The target is a DUF2199 domain-containing protein.

Target sequence: MSTYLCSTCNEQHDELPMCLGSGAPALWYSIPEDERESRAELTSDQCVIDGEHFFILGRILIPVHDGMGPFIWLAWVSLSEANFLRSCELWESKGRESEPPYFGWLQSDLPYTPSTLSLKTQVQTGPVGERPSILLEYTDHPLAIEQHHGISMARVQQIAEAALHR

Starting binder: MSEEVEAEVLDLGEGRFAVFTPDEVVPVYAPPAYWRYLRDRPSNVRARRLPRGRMRLYIDDYVLAVKNGRVIASRKRR

Every structure and outcome here is a computational prediction, and none has been tested in the lab.

The first mutant, Y34W+R75K, is a predicted loss against the starting binder. Before the edits, the binder's Y34, in its first helix, only grazes the target's Q46 and C88, while R75, on strand 7, forms salt bridges with the target's E37 and E41. Afterward the binder has no reliable placement. Lysine keeps the charge but may bridge two glutamates less well than arginine, though the bulkier tryptophan could also be responsible. The starting binder remains the parent sequence, the one on which edits are made.

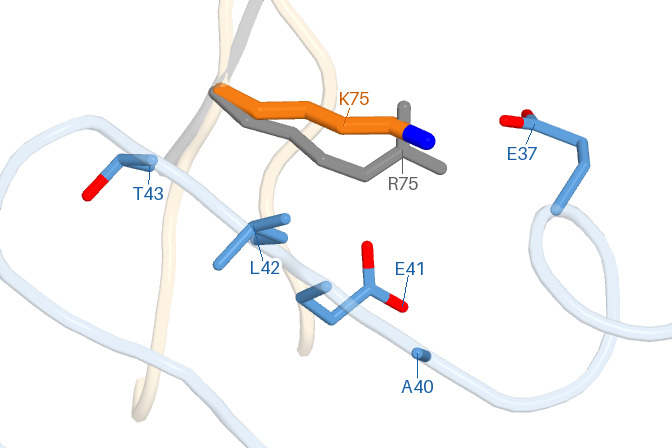
R75K overlaid on the earlier pose, with the old side chain gray, the new one orange and target residues, including E37 and E41, blue. Here and below, any dashes link polar atoms that lie close in one sampled model; only those that persist from model to model count as bonds in the text.

R78I, at the binder's C-terminus, also gives a predicted loss. The arginine only brushes the target's E37, yet with isoleucine the binding mode becomes uncertain. Removing a positive charge near an acidic residue may matter, but so faint a contact explains little.

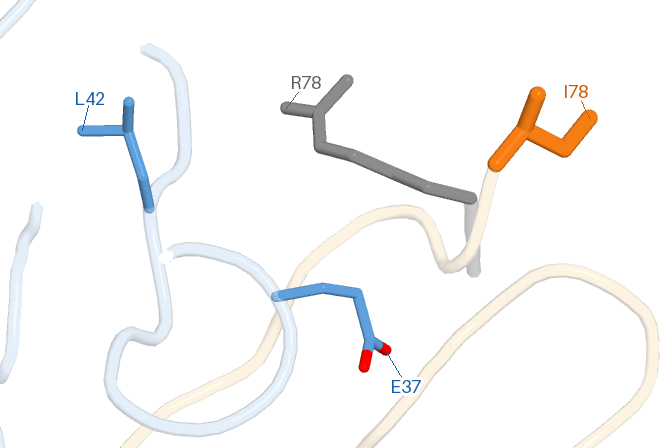
R78I beside the target's E37 and L42.

With K67R+A73P, the prediction is a loss. In the parent sequence, K67 on strand 6 hydrogen bonds to the backbone of the target's G51 and pairs with its E81, while A73 on strand 7 rests against the target's E41. The mutant cannot be placed with confidence. Proline lacks a backbone NH and often disrupts strands, but either edit could be at fault.

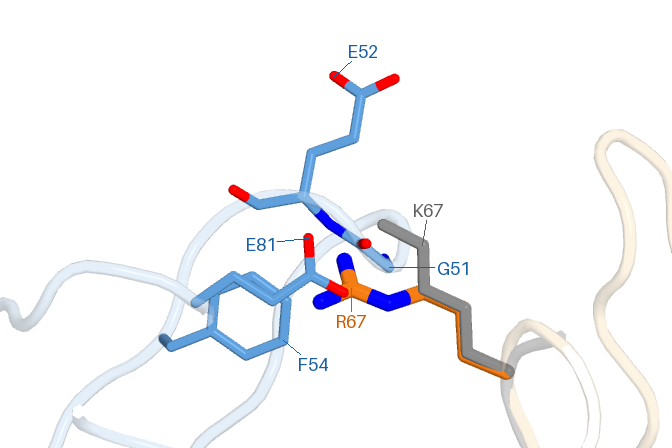
K67R overlaid on the earlier pose, near the target's G51, E52, F54 and E81.

K67R alone is a predicted loss too. Lysine's links to the target's G51 and E81 give way to an uncertain pose even without the proline. The charge is unchanged, which suggests that arginine's larger, flatter tip fits this site less well.

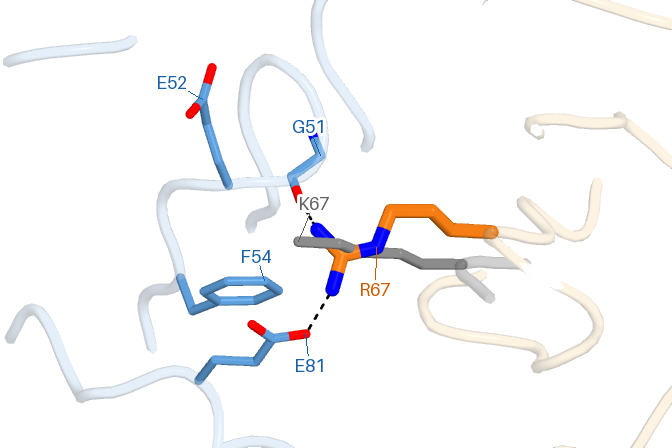
K67R with the target's G51, E52, F54 and E81.

S74L, on the binder's strand 7, leaves the prediction essentially unchanged. Serine and leucine both just skim the target's T43, so the added hydrophobic surface seems to find little to cover. The edit is not kept.

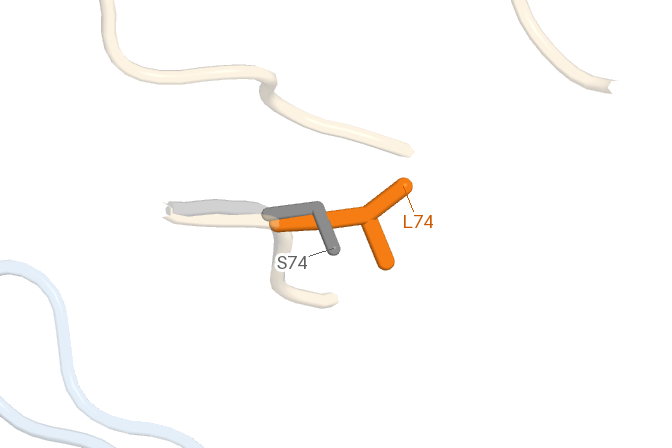
S74L, with no target residue near enough to draw.

One position earlier, A73L brings a large predicted gain. Alanine reaches only the target's E41, whereas leucine lies against E41, T43, Q46 and C47. The longer, branched side chain probably fills space that a methyl group leaves empty, and even polar neighbors offer carbon atoms to pack against. Elsewhere, the binder's R54 replaces R56 in hydrogen bonding to the backbone of the target's S38, and R56 gains a salt bridge with the target's E37. This mutant becomes the parent sequence.

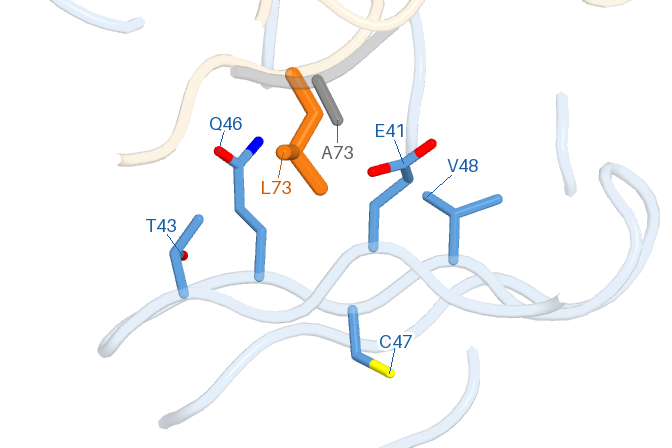
A73L among the target's E41, T43, Q46, C47 and V48.

Adding T21L+S74L yields a predicted gain. Binder position 21, on strand 2, makes no lasting target contact before or after, and position 74 still only skims the target's T43. The binder's R52 picks up a hydrogen bond to the backbone of the target's D50, while R54 loses its bond to S38. These contacts do not readily explain the gain. S74L was neutral earlier, but on a different parent sequence, so neither edit can take sole credit. Both are carried forward with A73L.

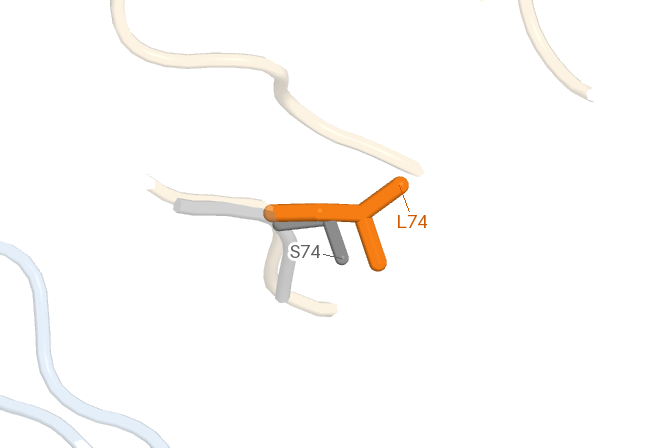
S74L, with no target residue within drawing range.

A33Q+R78L comes out as a predicted loss. In the binder's first helix, glutamine keeps alanine's packing against the target's W91 and E92 and adds a hydrogen bond to the backbone of its C88. At the binder's tail, leucine settles against the target's E37, which arginine hardly reached. The extra contacts do not account for the result; the lost positive charge or the cost of confining a flexible glutamine may outweigh them.

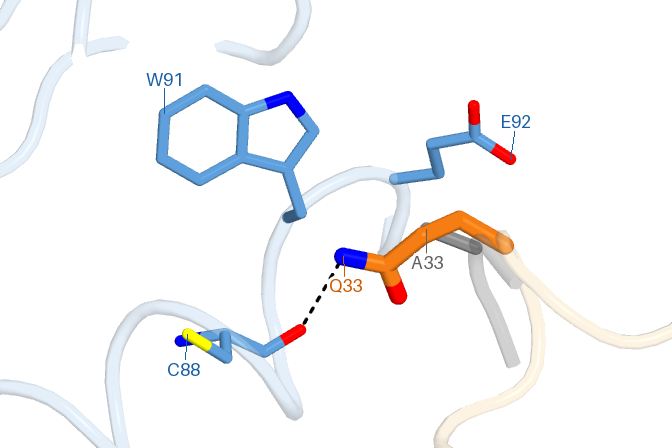
A33Q against the target's C88, W91 and E92.

A predicted loss follows from R70L, on the binder's strand 7. Arginine does two jobs here, lying against the target's L85 and forming a salt bridge with its E89. Leucine keeps only the packing. The binder's R54 and R56 gain polar contacts around the target's S38, A40 and E41, but these apparently do not make up for the missing charge pair.

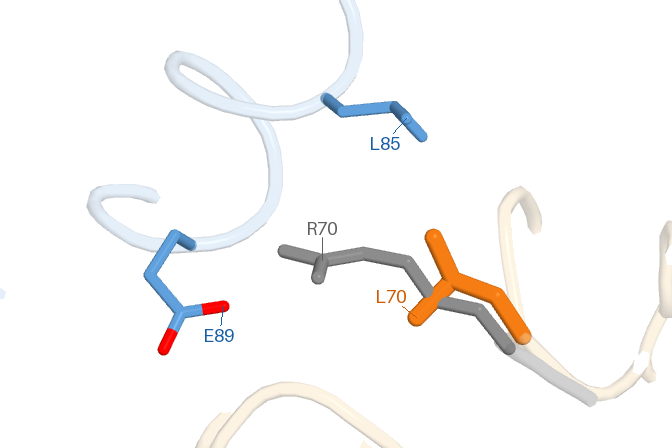
R70L next to the target's L85 and E89.

Y29R+K67R registers a predicted loss. On the binder's strand 3, Y29 both hydrogen bonds to and leans on the target's E89; arginine holds no steady contact there despite its complementary charge. The binder's R67 retains lysine's links to the target's G51 and E81 and adds packing with G51. Meanwhile, the binder's R70 and I72 both leave the target's L85, and R70 loses its bridge to E89. Loosening the hold on that helical patch is a plausible cause, though the edits are not separated here.

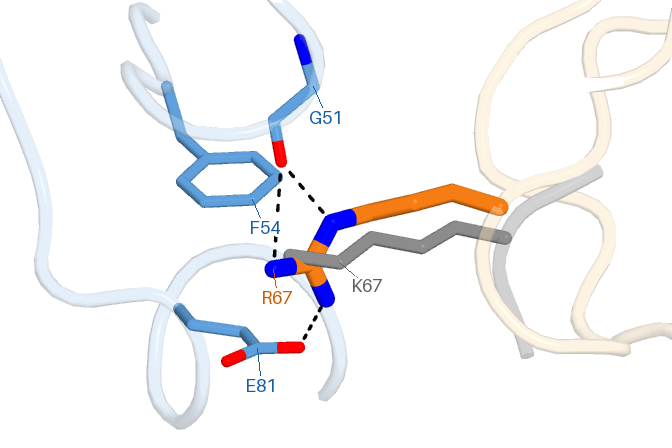
K67R near the target's G51, F54 and E81.

For A33K+R56E, the predicted loss is large. The parent sequence uses R56, on strand 5, to form salt bridges with the target's E37 and E41 and to hydrogen bond to the E37 backbone. The mutant has no dependable pose. A glutamate facing those acids would be expected to repel them, and lysine may also crowd the spot where the binder's A33 meets the target's W91 and E92.

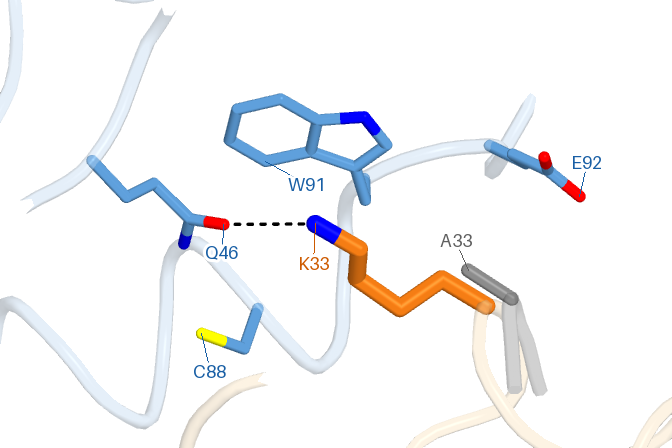
A33K with the target's Q46, C88, W91 and E92.

R56T+K67H likewise produces a large predicted loss, and its placement is unresolved. Both edits replace long, positive binder side chains, one serving the target's E37 and E41, the other its G51 and E81. Threonine is short and neutral, and histidine is mostly uncharged at neutral pH, so the pair probably removes two electrostatic anchors at once.

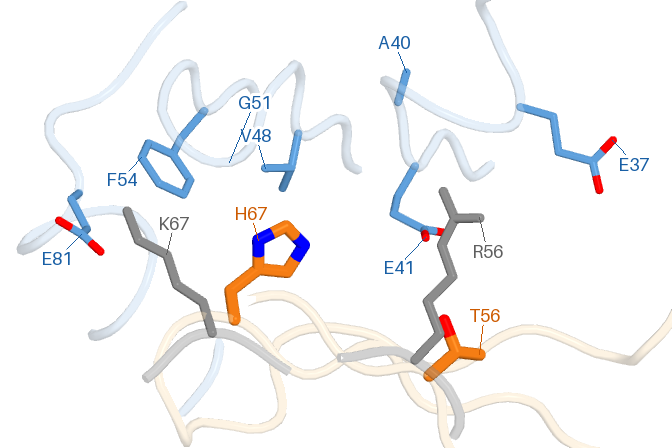
R56T and K67H, with target residues including E37, E41, G51 and E81.

Y29R+L73F is predicted to be about level with the parent sequence. The binder's position 29 again lets go of the target's E89. Phenylalanine keeps leucine's contacts with the target's E41, T43 and Q46, and trades C47 for V48, F84 and C88. The binder shifts: among other changes, its P31 leaves the target's C88 and E89, and its R48 pairs with the target's E37. Wider hydrophobic packing might offset losing the tyrosine, but phenylalanine is not tested alone. Neither edit is kept.

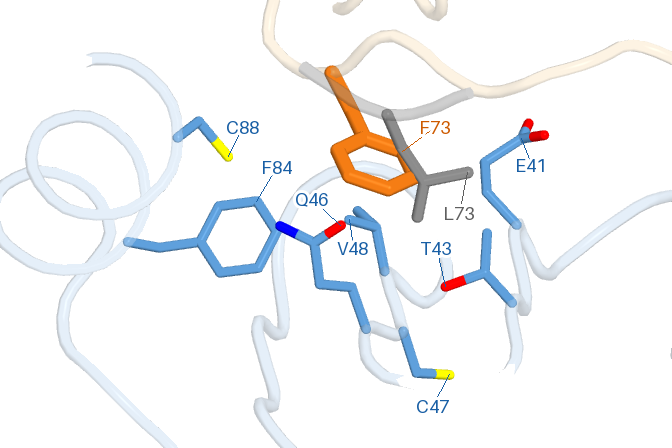
L73F among target residues including E41, Q46, V48, F84 and C88.

R70M leads to a predicted loss. Methionine is long and flexible like the binder's original arginine, and it preserves the packing with the target's L85, but it cannot form the salt bridge to E89. Leucine fares the same way, which strengthens the inference that this position needs charge as well as a carbon chain.

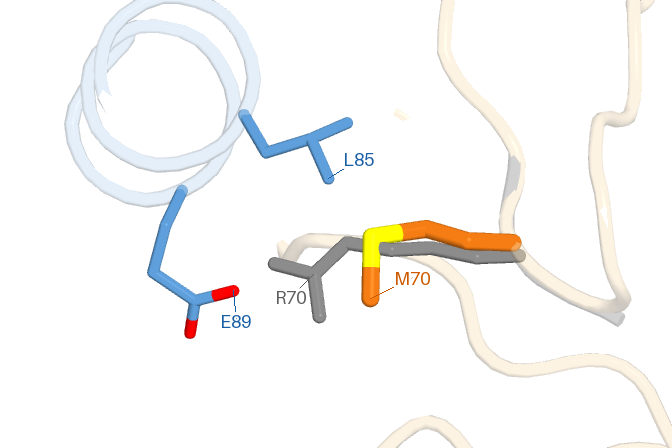
R70M beside the target's L85 and E89.

The pair Y29R+A33R gives a predicted loss. The binder's R33 stays against the target's W91 and E92 and adds a hydrogen bond to the C88 backbone, while R29 gives up tyrosine's hold on the target's E89. The binder's P31 also comes away from the target's C88 and E89, and its R36 loses a salt bridge to E92. New contacts from the binder's R52, R54 and R56 seem insufficient to repay that disruption.

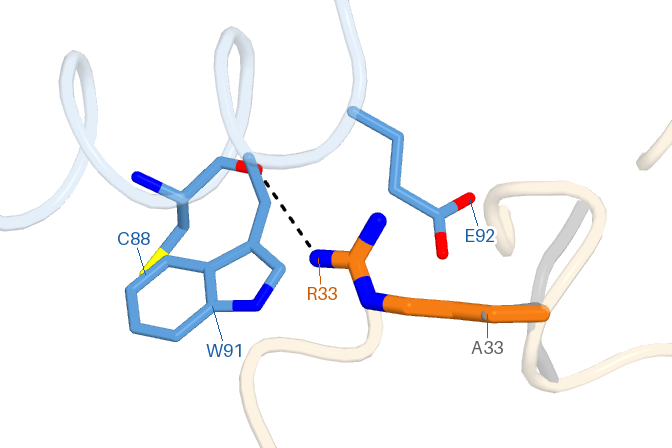
A33R near the target's C88, W91 and E92, with the old binder overlaid on the new pose.

Y29R+L73M results in a predicted loss. Methionine keeps all of leucine's target partners and also reaches L42 and V48, while the binder's position 29 again loses the target's E89. The missing tyrosine may outweigh the broader packing, or flexible methionine may be costlier to hold in place than leucine.

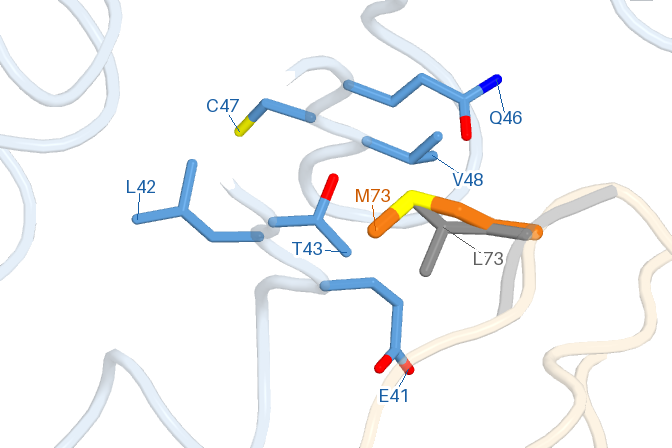
L73M amid the target's E41, L42, T43, Q46, C47 and V48.

V26I+Y29R, both on the binder's strand 3, is a predicted loss. Neither valine nor isoleucine at position 26 steadily touches the target. The target's E89 loses both its tyrosine partner and its salt bridge with the binder's R70. That points toward Y29R, though an effect of isoleucine within the binder cannot be excluded.

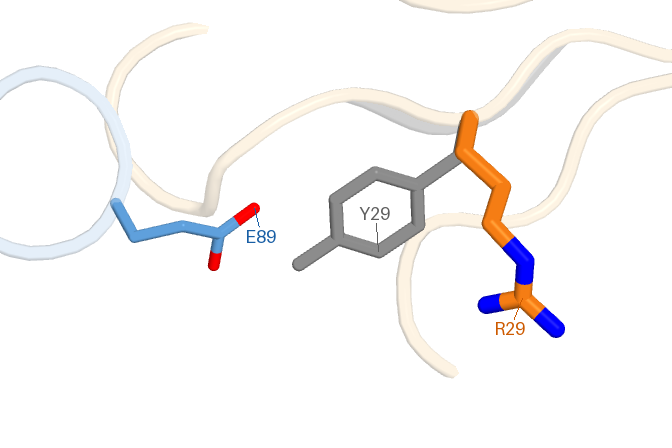
Y29R and the target's E89.

The best design overall carries T21L+A73L+S74L, a large predicted gain over the start, and its interface is modelled with confidence.

Final binder: MSEEVEAEVLDLGEGRFAVFLPDEVVPVYAPPAYWRYLRDRPSNVRARRLPRGRMRLYIDDYVLAVKNGRVILLRKRR

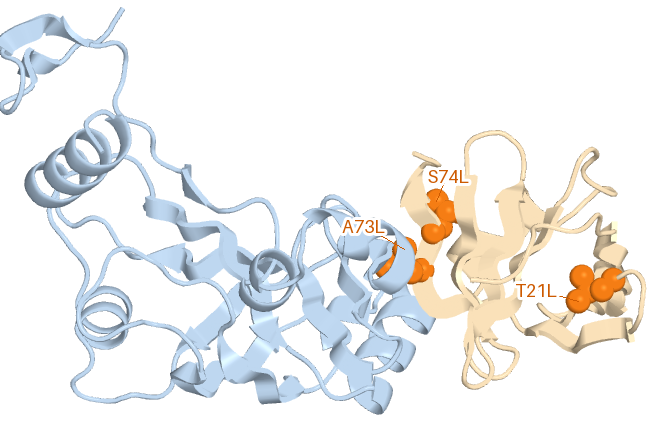
The final complex, with the target pale blue, the binder pale orange and the T21L, A73L and S74L side chains as orange spheres.

The predictions favor a binder that combines hydrophobic packing with positive charges matched to this target's acidic surface. The clearest gain comes from leucine at binder position 73, covering the target's E41, T43, Q46 and C47, while the neighboring I72 meets the target's V48 and L85. Phenylalanine and methionine also pack at 73, but are tested only alongside Y29R. Leucines at 21 and 74 help as a pair, for unclear reasons.

Around that packing, the favored binder keeps R56 and R75 for the target's E37 and E41, lysine at 67 for its G51 and E81, and R70 for its L85 and E89. The binder's R36 and R52 add bridges to the target's E92 and E52. Tyrosine at 29 and a small alanine at 33 also look worth keeping, though the evidence there, as at 56 and 75, comes from combined edits.

The predictions argue against removing or reversing these positive charges, making the binder's terminal R78 hydrophobic, or treating lysine and arginine as interchangeable. They also favor preserving established contacts over simply adding new ones, since several mutants touch the target in new places and still end in a predicted loss.